The starting design is a 113-residue nanobody (VHH) modelled against the head-to-tail stopper protein from Bacillota. All structures and binding changes described here come from computational prediction, not laboratory measurement.

Target sequence: MLTNASCTLYLAEKDRYRRLTAEAVHWEDTRGANVNKTGSTAVDSTTVYIPFSSLPSTALSEKVSGRDFIIRGIVEDDPETVPIRDIVAGHEAFTVTSVKKCDYGSPWMQHWEVGAK

Starting nanobody: QVQLQESGGGLVQAGGSLRLSCAASGNLSSFFIMGWYRQAPGKEREFVAAIIRGGGANYADSVKGRFTISRDNAKNTVYLQMNSLKPEDTAVYYCASASDGYWGQGTQVTVSS

Co-folded model of the target and the binder:
């Protein structure tokens, strides 16, 4: 799989968060534009394609809680020592809205599809 | 709900060429990964080639340098150009979508020596 980014996931587990990183993913943004005279752009949503070589087929759940976050790039903050709200406030974090396990075909074709906004 | 239909198979002499087509009933641009597989009689279905939306492709070692996968999103079609065909390339060739596990019905390629 051709990849263009890395990412960090913060997954809610009861009253704690678990941090996962993926070194090689394909990150696709869908952008909206606030076209005032100042000309600014915001990212409305993203879809992240994560090959099983970057996160194994057992790493995620397709049952979305609405409390999980994904960030483009590697974020080192440990949620056990840095409150999740501070991690989210310090980065452009997206709330995970969908997770799909695509485990068909060859290993090269197998991946996670993570939708977020 | 996606339908995939392969075409372009047939009988060809060793060293010859064929181009397979895979027509998608849905919007092809919505499929991140499309691929080709093949199955010879008595053998398991094996990976041949795959292509992502941005055009990056991957090939099985046995076909590298001879086969080229491409996609034309405007025509909703994925292609497999097969050159320098060998008798061991004889198989039913299947088009597949990685995201949903959909497969076409297959097209027979027979390479005579």
């Amino acid at each position: 799989m051709l990849t263009n980014a890395s990412c960090t996931l913060y997954l809610a587990e009861k009253d704690r968060y678990r941090r996962l990183t993926a070194e090689a993913v394909h990150w696709e943004d869908t952008r909206g534009a606030n076209v005032n005279k100042t000309g600014s752009t915001a990212v409305d949503s993203t879809t992240v394609y994560i090959p099983f070589s970057s996160l194994p087929s057992t790493a995620l759940s397709e049952k979305v809680s609405g409390r999980d976050f994904i960030i483009r790039g590697i974020v080192e903050d440990d949620p056990e020592t840095v409150p999740i709200r501070d991690i989210v406030a310090g980065h452009e974090a997206f709330t995970v809205t969908s997770v799909k396990k695509c485990d068909y075909g060859s290993p090269w074709m197998q991946h996670w599809e993570v939708g977020a906004k | 709900q996606v339908q995939l239909q392969e075409s372009g198979g047939g009988l060809v002499q060793a060293g010859g060429s064929l181009r397979l087509s895979c027509a998608a009933s849905g919007n092809l641009s919505s499929f991140f990964i499309m691929g080709w597989y093949r199955q010879a009689p008595g053998k398991e279905r094996e990976f041949v080639a795959a292509i992502i939306r941005g055009g990056g492709a991957n090939y099985a070692d046995s076909v590298k340098g001879r086969f080229t996968i491409s996609r034309d999103n405007a025509k909703n079609t994925v292609y497999l150009q097969m050159n320098s065909l060998k008798p061991e390339d004889t198989a039913v060739y299947y088009c597949a979508s990685a995201s949903d596990g959909y497969w076409g019905q297959g097209t027979q390629v027979t390479v005579s020596s």

Residues are numbered sequentially along each chain, not by an antibody scheme. The binder's I33, A50, I52, N58 and A98 gather around the target's helical W108 and M109, while framework residues Y37 and F47 meet target S106 and M109. Binder F32 lies against target M1, H26 and Y49. Polar contacts reach the target's strands: binder R53 pairs with target E28, binder D100 with target K100, and binder S99 with target E113.

## Mutant 1: D100Q

Problem: Does D100Q leave predicted binding unchanged?

Solution: No, predicted binding goes down. In CDR3, the binder's D100 forms a salt bridge with target K100. Glutamine is polar but neutral, so the lost charge attraction is a likely cause. The starting design remains the current lead.

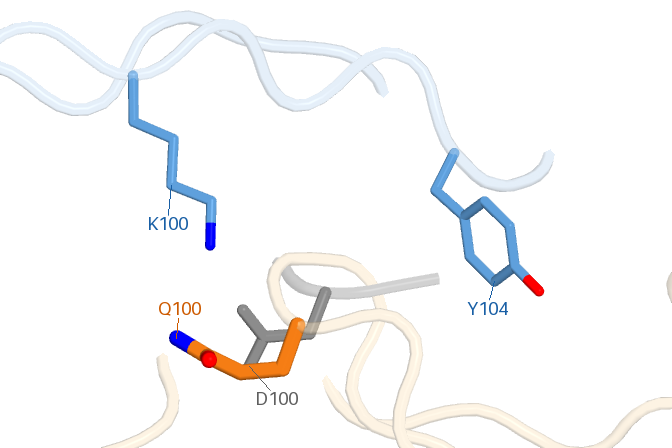
The D100Q swap beside target K100 and Y104, with the old side chain gray, the new one orange and target residues blue. The close-ups each come from a single predicted structure, whose polar contacts are dashed; the text counts only contacts that most of the models share.

## Mutant 2: G56Y

Problem: Might the G56Y mutant be expected to bind the target more poorly?

Solution: No; binding should be similar. G56 in CDR2 only grazes target L2 and W108, whereas tyrosine rests against target M1 and W108. The added packing brings no clear benefit, and the swap is not kept.

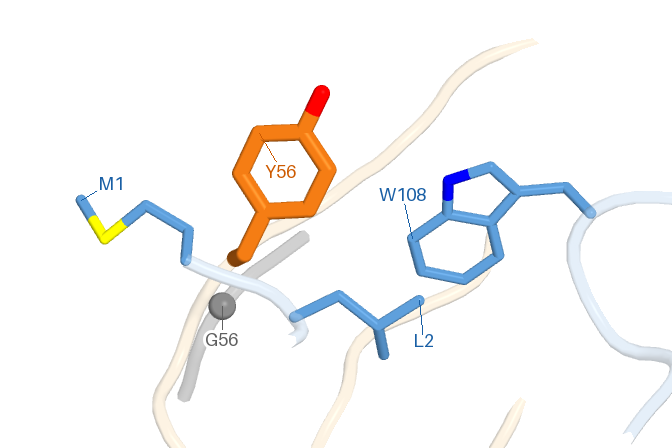
G56Y with target M1, L2 and W108.

## Mutant 3: R53V

Problem: In your opinion, does R53V push the modelled affinity up or down?

Solution: Down. R53 in CDR2 makes a salt bridge with target E28, which a short, uncharged valine cannot replace. That probably explains the drop, and arginine stays.

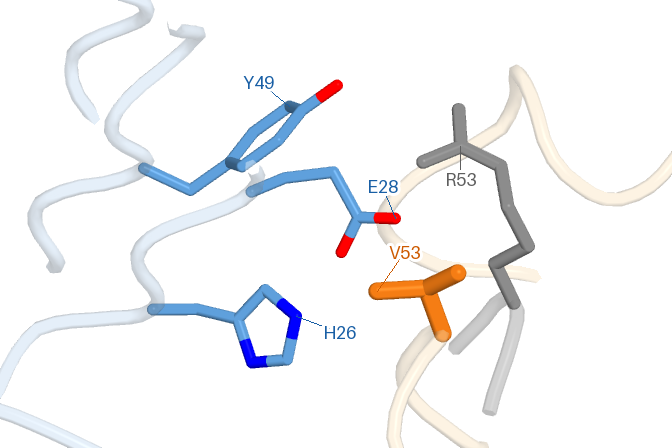
R53V with target H26, E28 and Y49.

## Mutant 4: I52S

Problem: Does I52S render the nanobody less effective at binding?

Solution: Yes, it is predicted to be far less effective. I52 in CDR2 sits against target L2 and W108, and the mutant cannot be placed reliably. Small, polar serine is probably a poor partner for these hydrophobic side chains, so isoleucine stays.

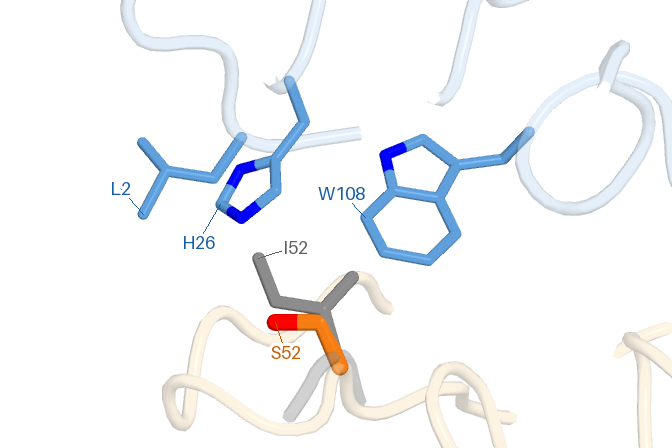
The I52S mutant laid onto the earlier design's pose, with target L2, H26 and W108.

## Mutant 5: G56D/S99K

Problem: Does G56D/S99K compromise binding relative to the current lead?

Solution: No, it is a predicted improvement. Where glycine made little contact, D56 touches target L2 and hydrogen-bonds to its backbone. S99 had hydrogen bonds to target E113 and the K100 backbone; K99 instead forms a salt bridge with E113 and lies along target K100 and C102.

Elsewhere, binder A98 gains a backbone hydrogen bond with target Y104, binder I52 leaves target L2, and binder D100 loses its salt bridge, which thus seems dispensable here. Neither swap can take the credit alone, and both enter the new lead.

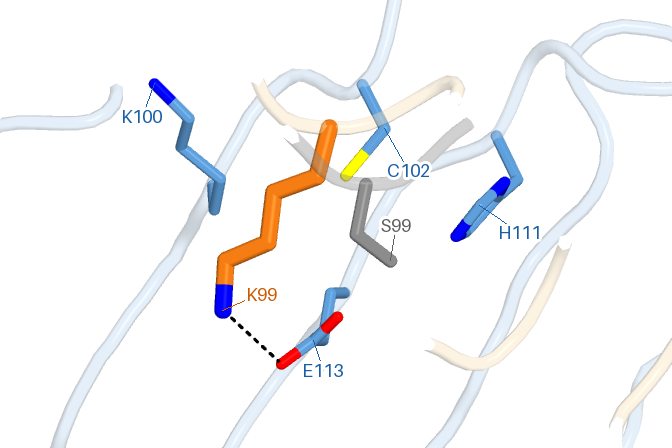
S99K with target K100, C102, H111 and E113.

## Mutant 6: F32H/S97V

Problem: Does F32H/S97V leave binding unchanged?

Solution: No, computed binding falls sharply. F32 in CDR1 nestles among target M1, H26, Y49 and H111, while binder S97 just brushes target Y104 and M109. Histidine may be too polar for the first site, or valine may crowd the second. Both swaps are dropped.

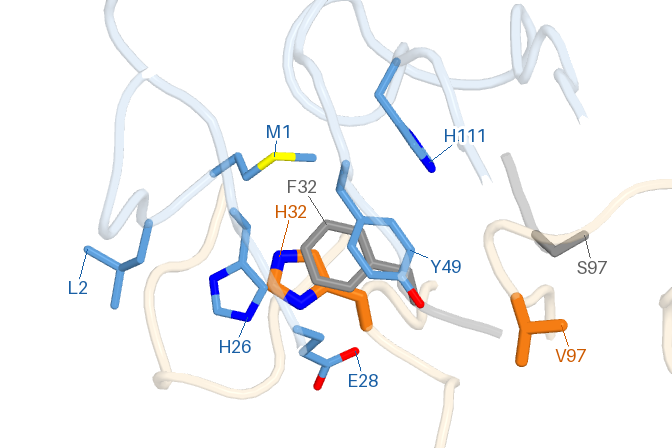
F32H/S97V with target M1, L2, H26, E28, Y49 and H111.

## Mutant 7: K99D/G101L

Problem: Might K99D/G101L be expected to bind more poorly?

Solution: Yes, much poorer binding is expected. Aspartate replaces the lysine that pairs with target E113, plausibly turning attraction into repulsion. Leucine also adds bulk where binder G101 skims target Y104, so the blame cannot be assigned to one swap. The current lead stands.

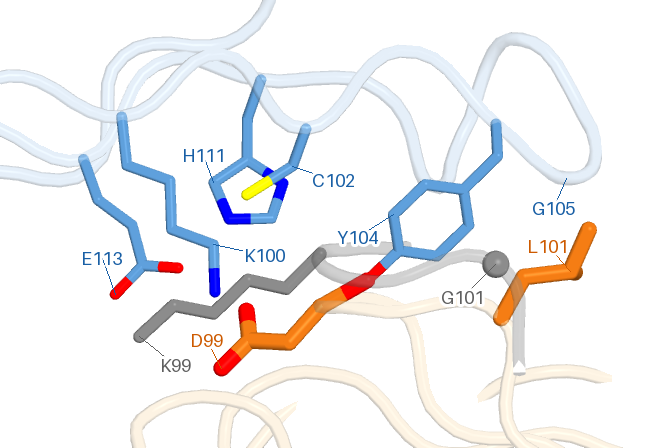
K99D/G101L with target residues including K100, C102, Y104 and E113.

## Mutant 8: I33L/D56Y

Problem: Would you say I33L/D56Y moves the predicted affinity up or down?

Solution: Down, by a wide margin. I33 in CDR1 contacts target M109 and H111, where leucine's different branching may fit badly. Tyrosine was tolerated at binder position 56 earlier, but now it removes the aspartate that bonds to the target's L2 backbone. Either could matter, and neither is kept.

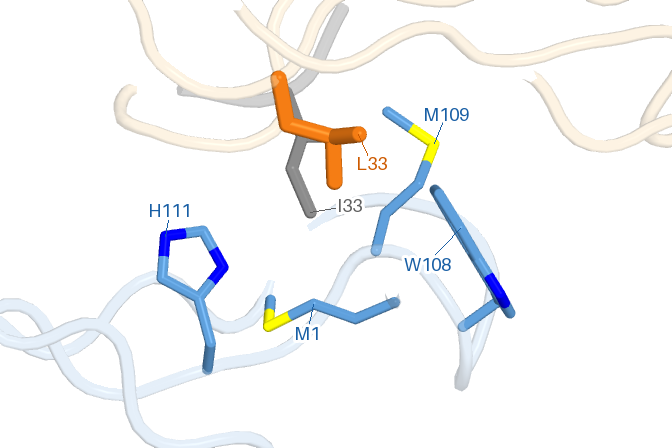
I33L with target M1, W108, M109 and H111.

## Mutant 9: I33V

Problem: Does I33V make the nanobody a less effective binder?

Solution: No, a more effective one in the prediction. Isoleucine touches target M109 and H111; valine, one carbon smaller, touches target W108 and M109. Binder I52 also gains contact with target M1, and binder A98 with target C102, suggesting that the smaller side chain lets the surfaces settle together. This becomes the current lead.

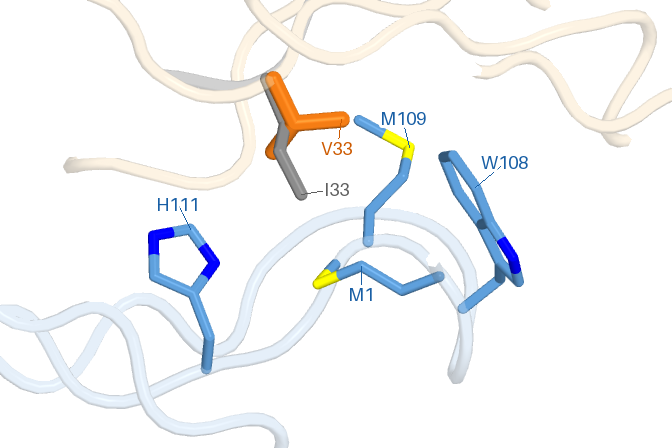
I33V with target M1, W108, M109 and H111.

## Mutant 10: N58R

Problem: Does N58R compromise binding compared with the current lead?

Solution: Yes, modelled binding suffers badly. Asparagine and arginine at this CDR2 position both lean on target W108, and binder I52 regains contact with target L2. These contacts do not explain the loss. N58 stays.

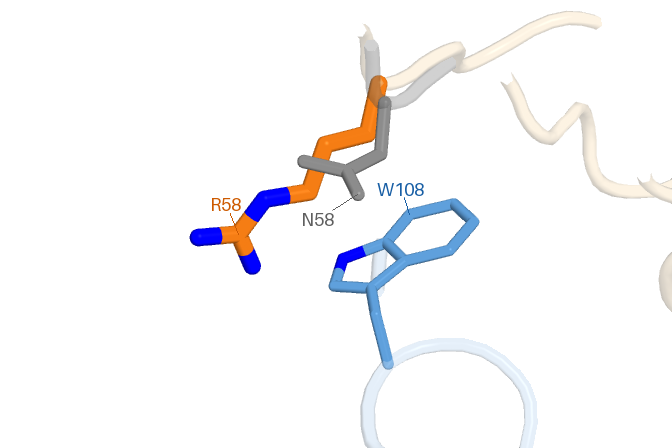
N58R with target W108.

## Mutant 11: G35N

Problem: Is binding unchanged by G35N?

Solution: No, predicted binding drops steeply. Binder G35 makes only faint contact with target M109, and the mutant has no dependable pose. There may simply be no room for a larger residue, so glycine is retained.

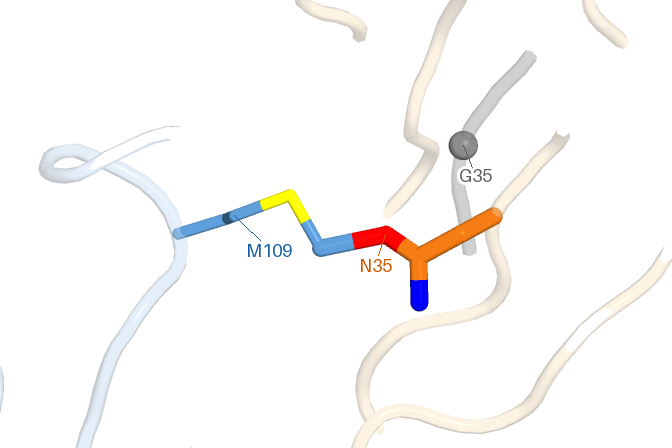
G35N with target M109.

## Mutant 12: A50L/K99F

Problem: Would you expect A50L/K99F to bind more poorly?

Solution: Yes, far poorer binding is expected. Binder A50 fits against target W108 and M109, where leucine may be too large. Phenylalanine at binder position 99 cannot keep the salt bridge to target E113. Their effects cannot be separated here, and both are discarded.

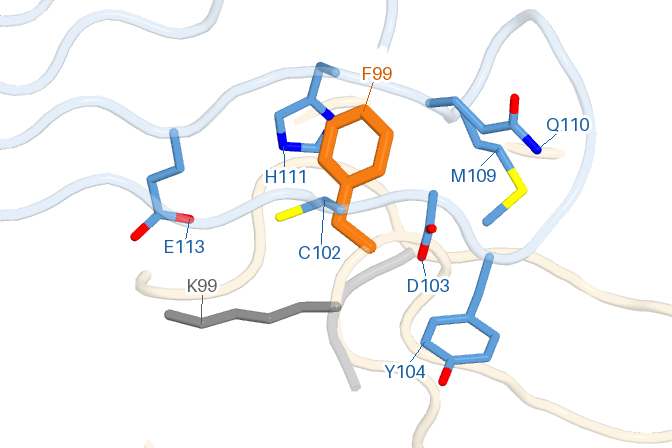
K99F, with the mutant laid onto the earlier design's pose, near target residues including C102, Y104, H111 and E113.

## Mutant 13: R53K

Problem: Which way do you think R53K pushes the computed affinity?

Solution: Up. In the current lead, R53 has a salt bridge to target E28 and a hydrogen bond to target Y49, and lysine keeps both. Binder D56 gains contact with target M1, while binder K99 loses contact with target K100. Together with R53V, this suggests that positive charge matters here, though the contacts do not clearly show why lysine does better. K53 is carried forward.

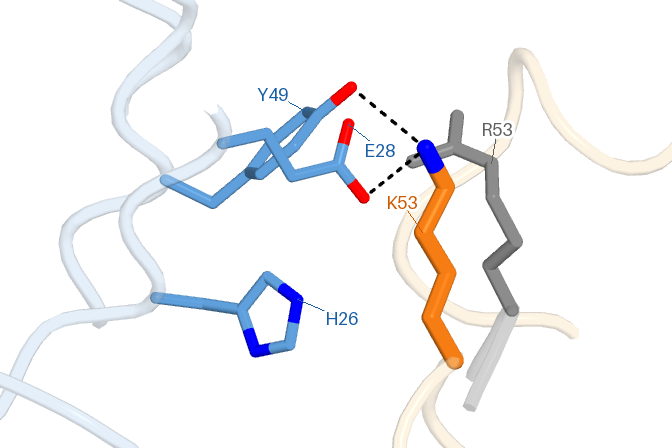
R53K with target H26, E28 and Y49.

## Mutant 14: F32Y/G35V

Problem: Does F32Y/G35V render the binder less effective?

Solution: Yes, far less effective, as modelled. Tyrosine adds a hydroxyl to the ring lodged among target M1, H26, Y49 and H111, and valine adds bulk near target M109. G35N makes crowding at binder position 35 a reasonable suspect, but does not clear F32Y. Neither swap is adopted.

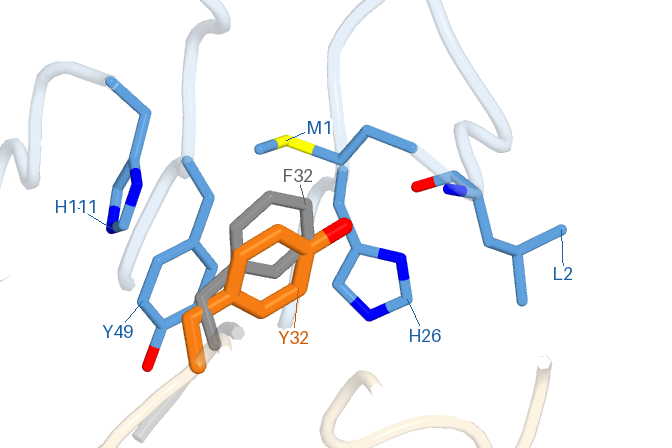
F32Y with target M1, L2, H26, Y49 and H111.

## Mutant 15: A50D

Problem: Does A50D compromise predicted binding relative to the current lead?

Solution: Yes, severely. The alanine methyl group meets target W108 and M109. Aspartate would bring a charge against this nonpolar surface, probably shedding water with no partner to compensate. Alanine stays.

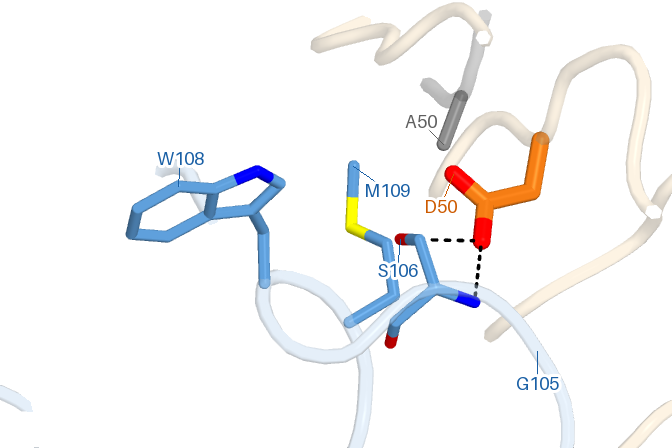
A50D with target G105, S106, W108 and M109.

## Mutant 16: A50N

Problem: Does A50N leave binding as it is?

Solution: No, predicted binding goes far down. Asparagine resembles aspartate in size but is neutral, so charge alone seems not to be the trouble. With A50L also part of a losing pair, the simplest inference is that target W108 and M109 suit a small, nonpolar neighbor. The current lead is unchanged.

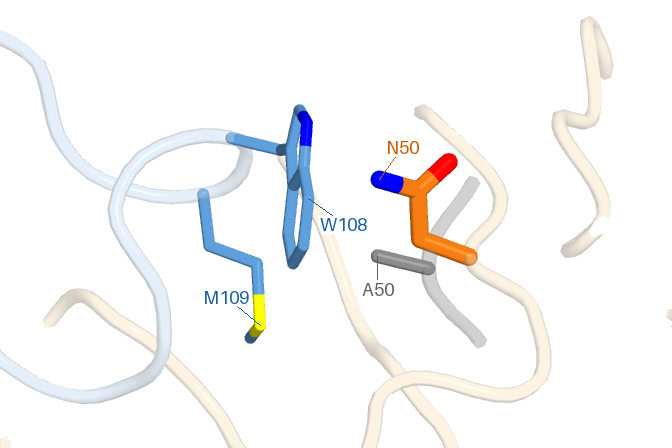
A50N with target W108 and M109.

## Mutant 17: G54S/G101S

Problem: Might G54S/G101S be expected to bind the target more poorly?

Solution: No; it should bind better. G54 in CDR2 has no consistent contact, but S54 touches target L2 and hydrogen-bonds to its backbone. In CDR3, S101 rests on target Y104, which glycine hardly reached. Binder K53 gains packing with target H26 and Y49, while binder K99 leaves target C102. The small serines seem to add contact without crowding, although their separate shares are unknown. Both join the current lead.

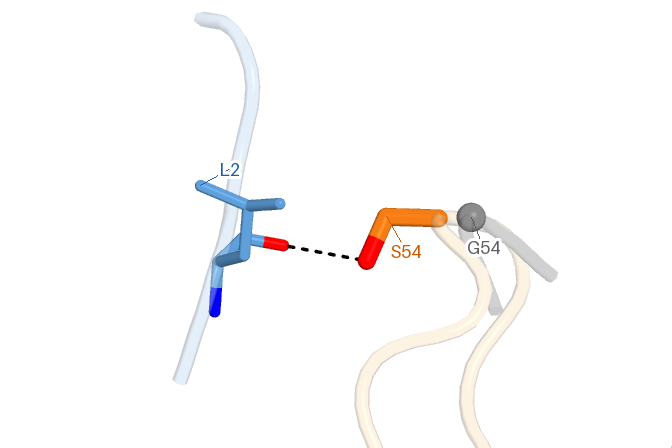
G54S with target L2.

## Mutant 18: V33I

Problem: In your view, does V33I send the predicted affinity up or down?

Solution: Down, and a long way. The restored isoleucine touches target W108 and M109, just as valine does. However, binder K53 loses target H26, and binder S54 loses its hydrogen bond to target L2, even as binder I52 regains contact with L2. The extra carbon may nudge CDR2 out of position, consistent with the earlier gain from I33V. Valine stays.

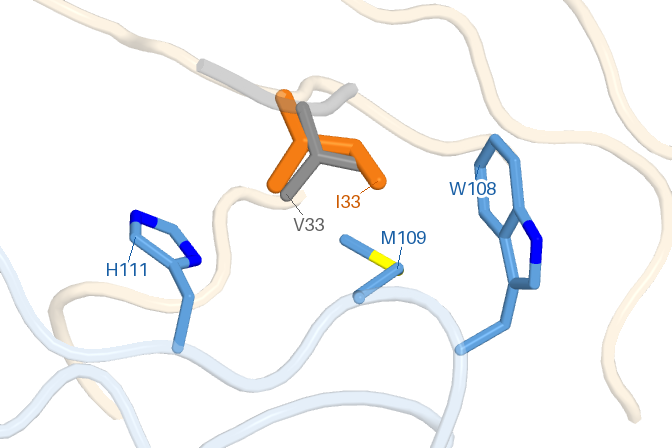
V33I with target W108, M109 and H111.

## What the target favors

The best design is mutant 17, which carries I33V/R53K/G54S/G56D/S99K/G101S. It is predicted to bind far better than the starting design, with a confidently modelled interface.

Final sequence: QVQLQESGGGLVQAGGSLRLSCAASGNLSSFFVMGWYRQAPGKEREFVAAIIKSGDANYADSVKGRFTISRDNAKNTVYLQMNSLKPEDTAVYYCASAKDSYWGQGTQVTVSS

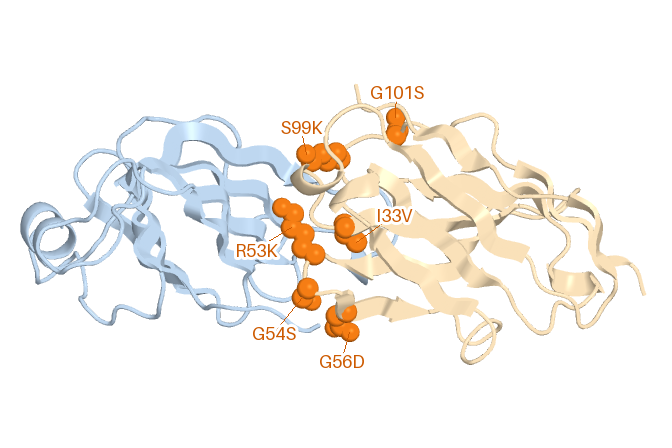
The whole final complex, with the target pale blue, the binder pale orange and side chains that differ from the start as orange spheres.

The predictions favor a close fit around target W108 and M109. On the binder, that means compact valine at 33, glycine at 35, alanine at 50, hydrophobic isoleucine at 52 and asparagine rather than arginine at 58. Binder F32 supplies a nonpolar ring for the patch around target H26 and Y49, though its replacements appear only in paired swaps. Binder Y37, F47 and A98 contact the target stretch from C102 to M109, but their alternatives are untested.

Around this core, the predictions favor binder lysines at 53 and 99, facing target E28 and E113. They also favor short polar side chains on the binder: S54 and D56 to bond with the target's L2 backbone, and S101 to meet target Y104. The changes they advise against are adding bulk or polarity at binder positions 35 and 50, enlarging 33 or 58, making 52 small and polar, and removing the positive charges opposite the target's glutamates.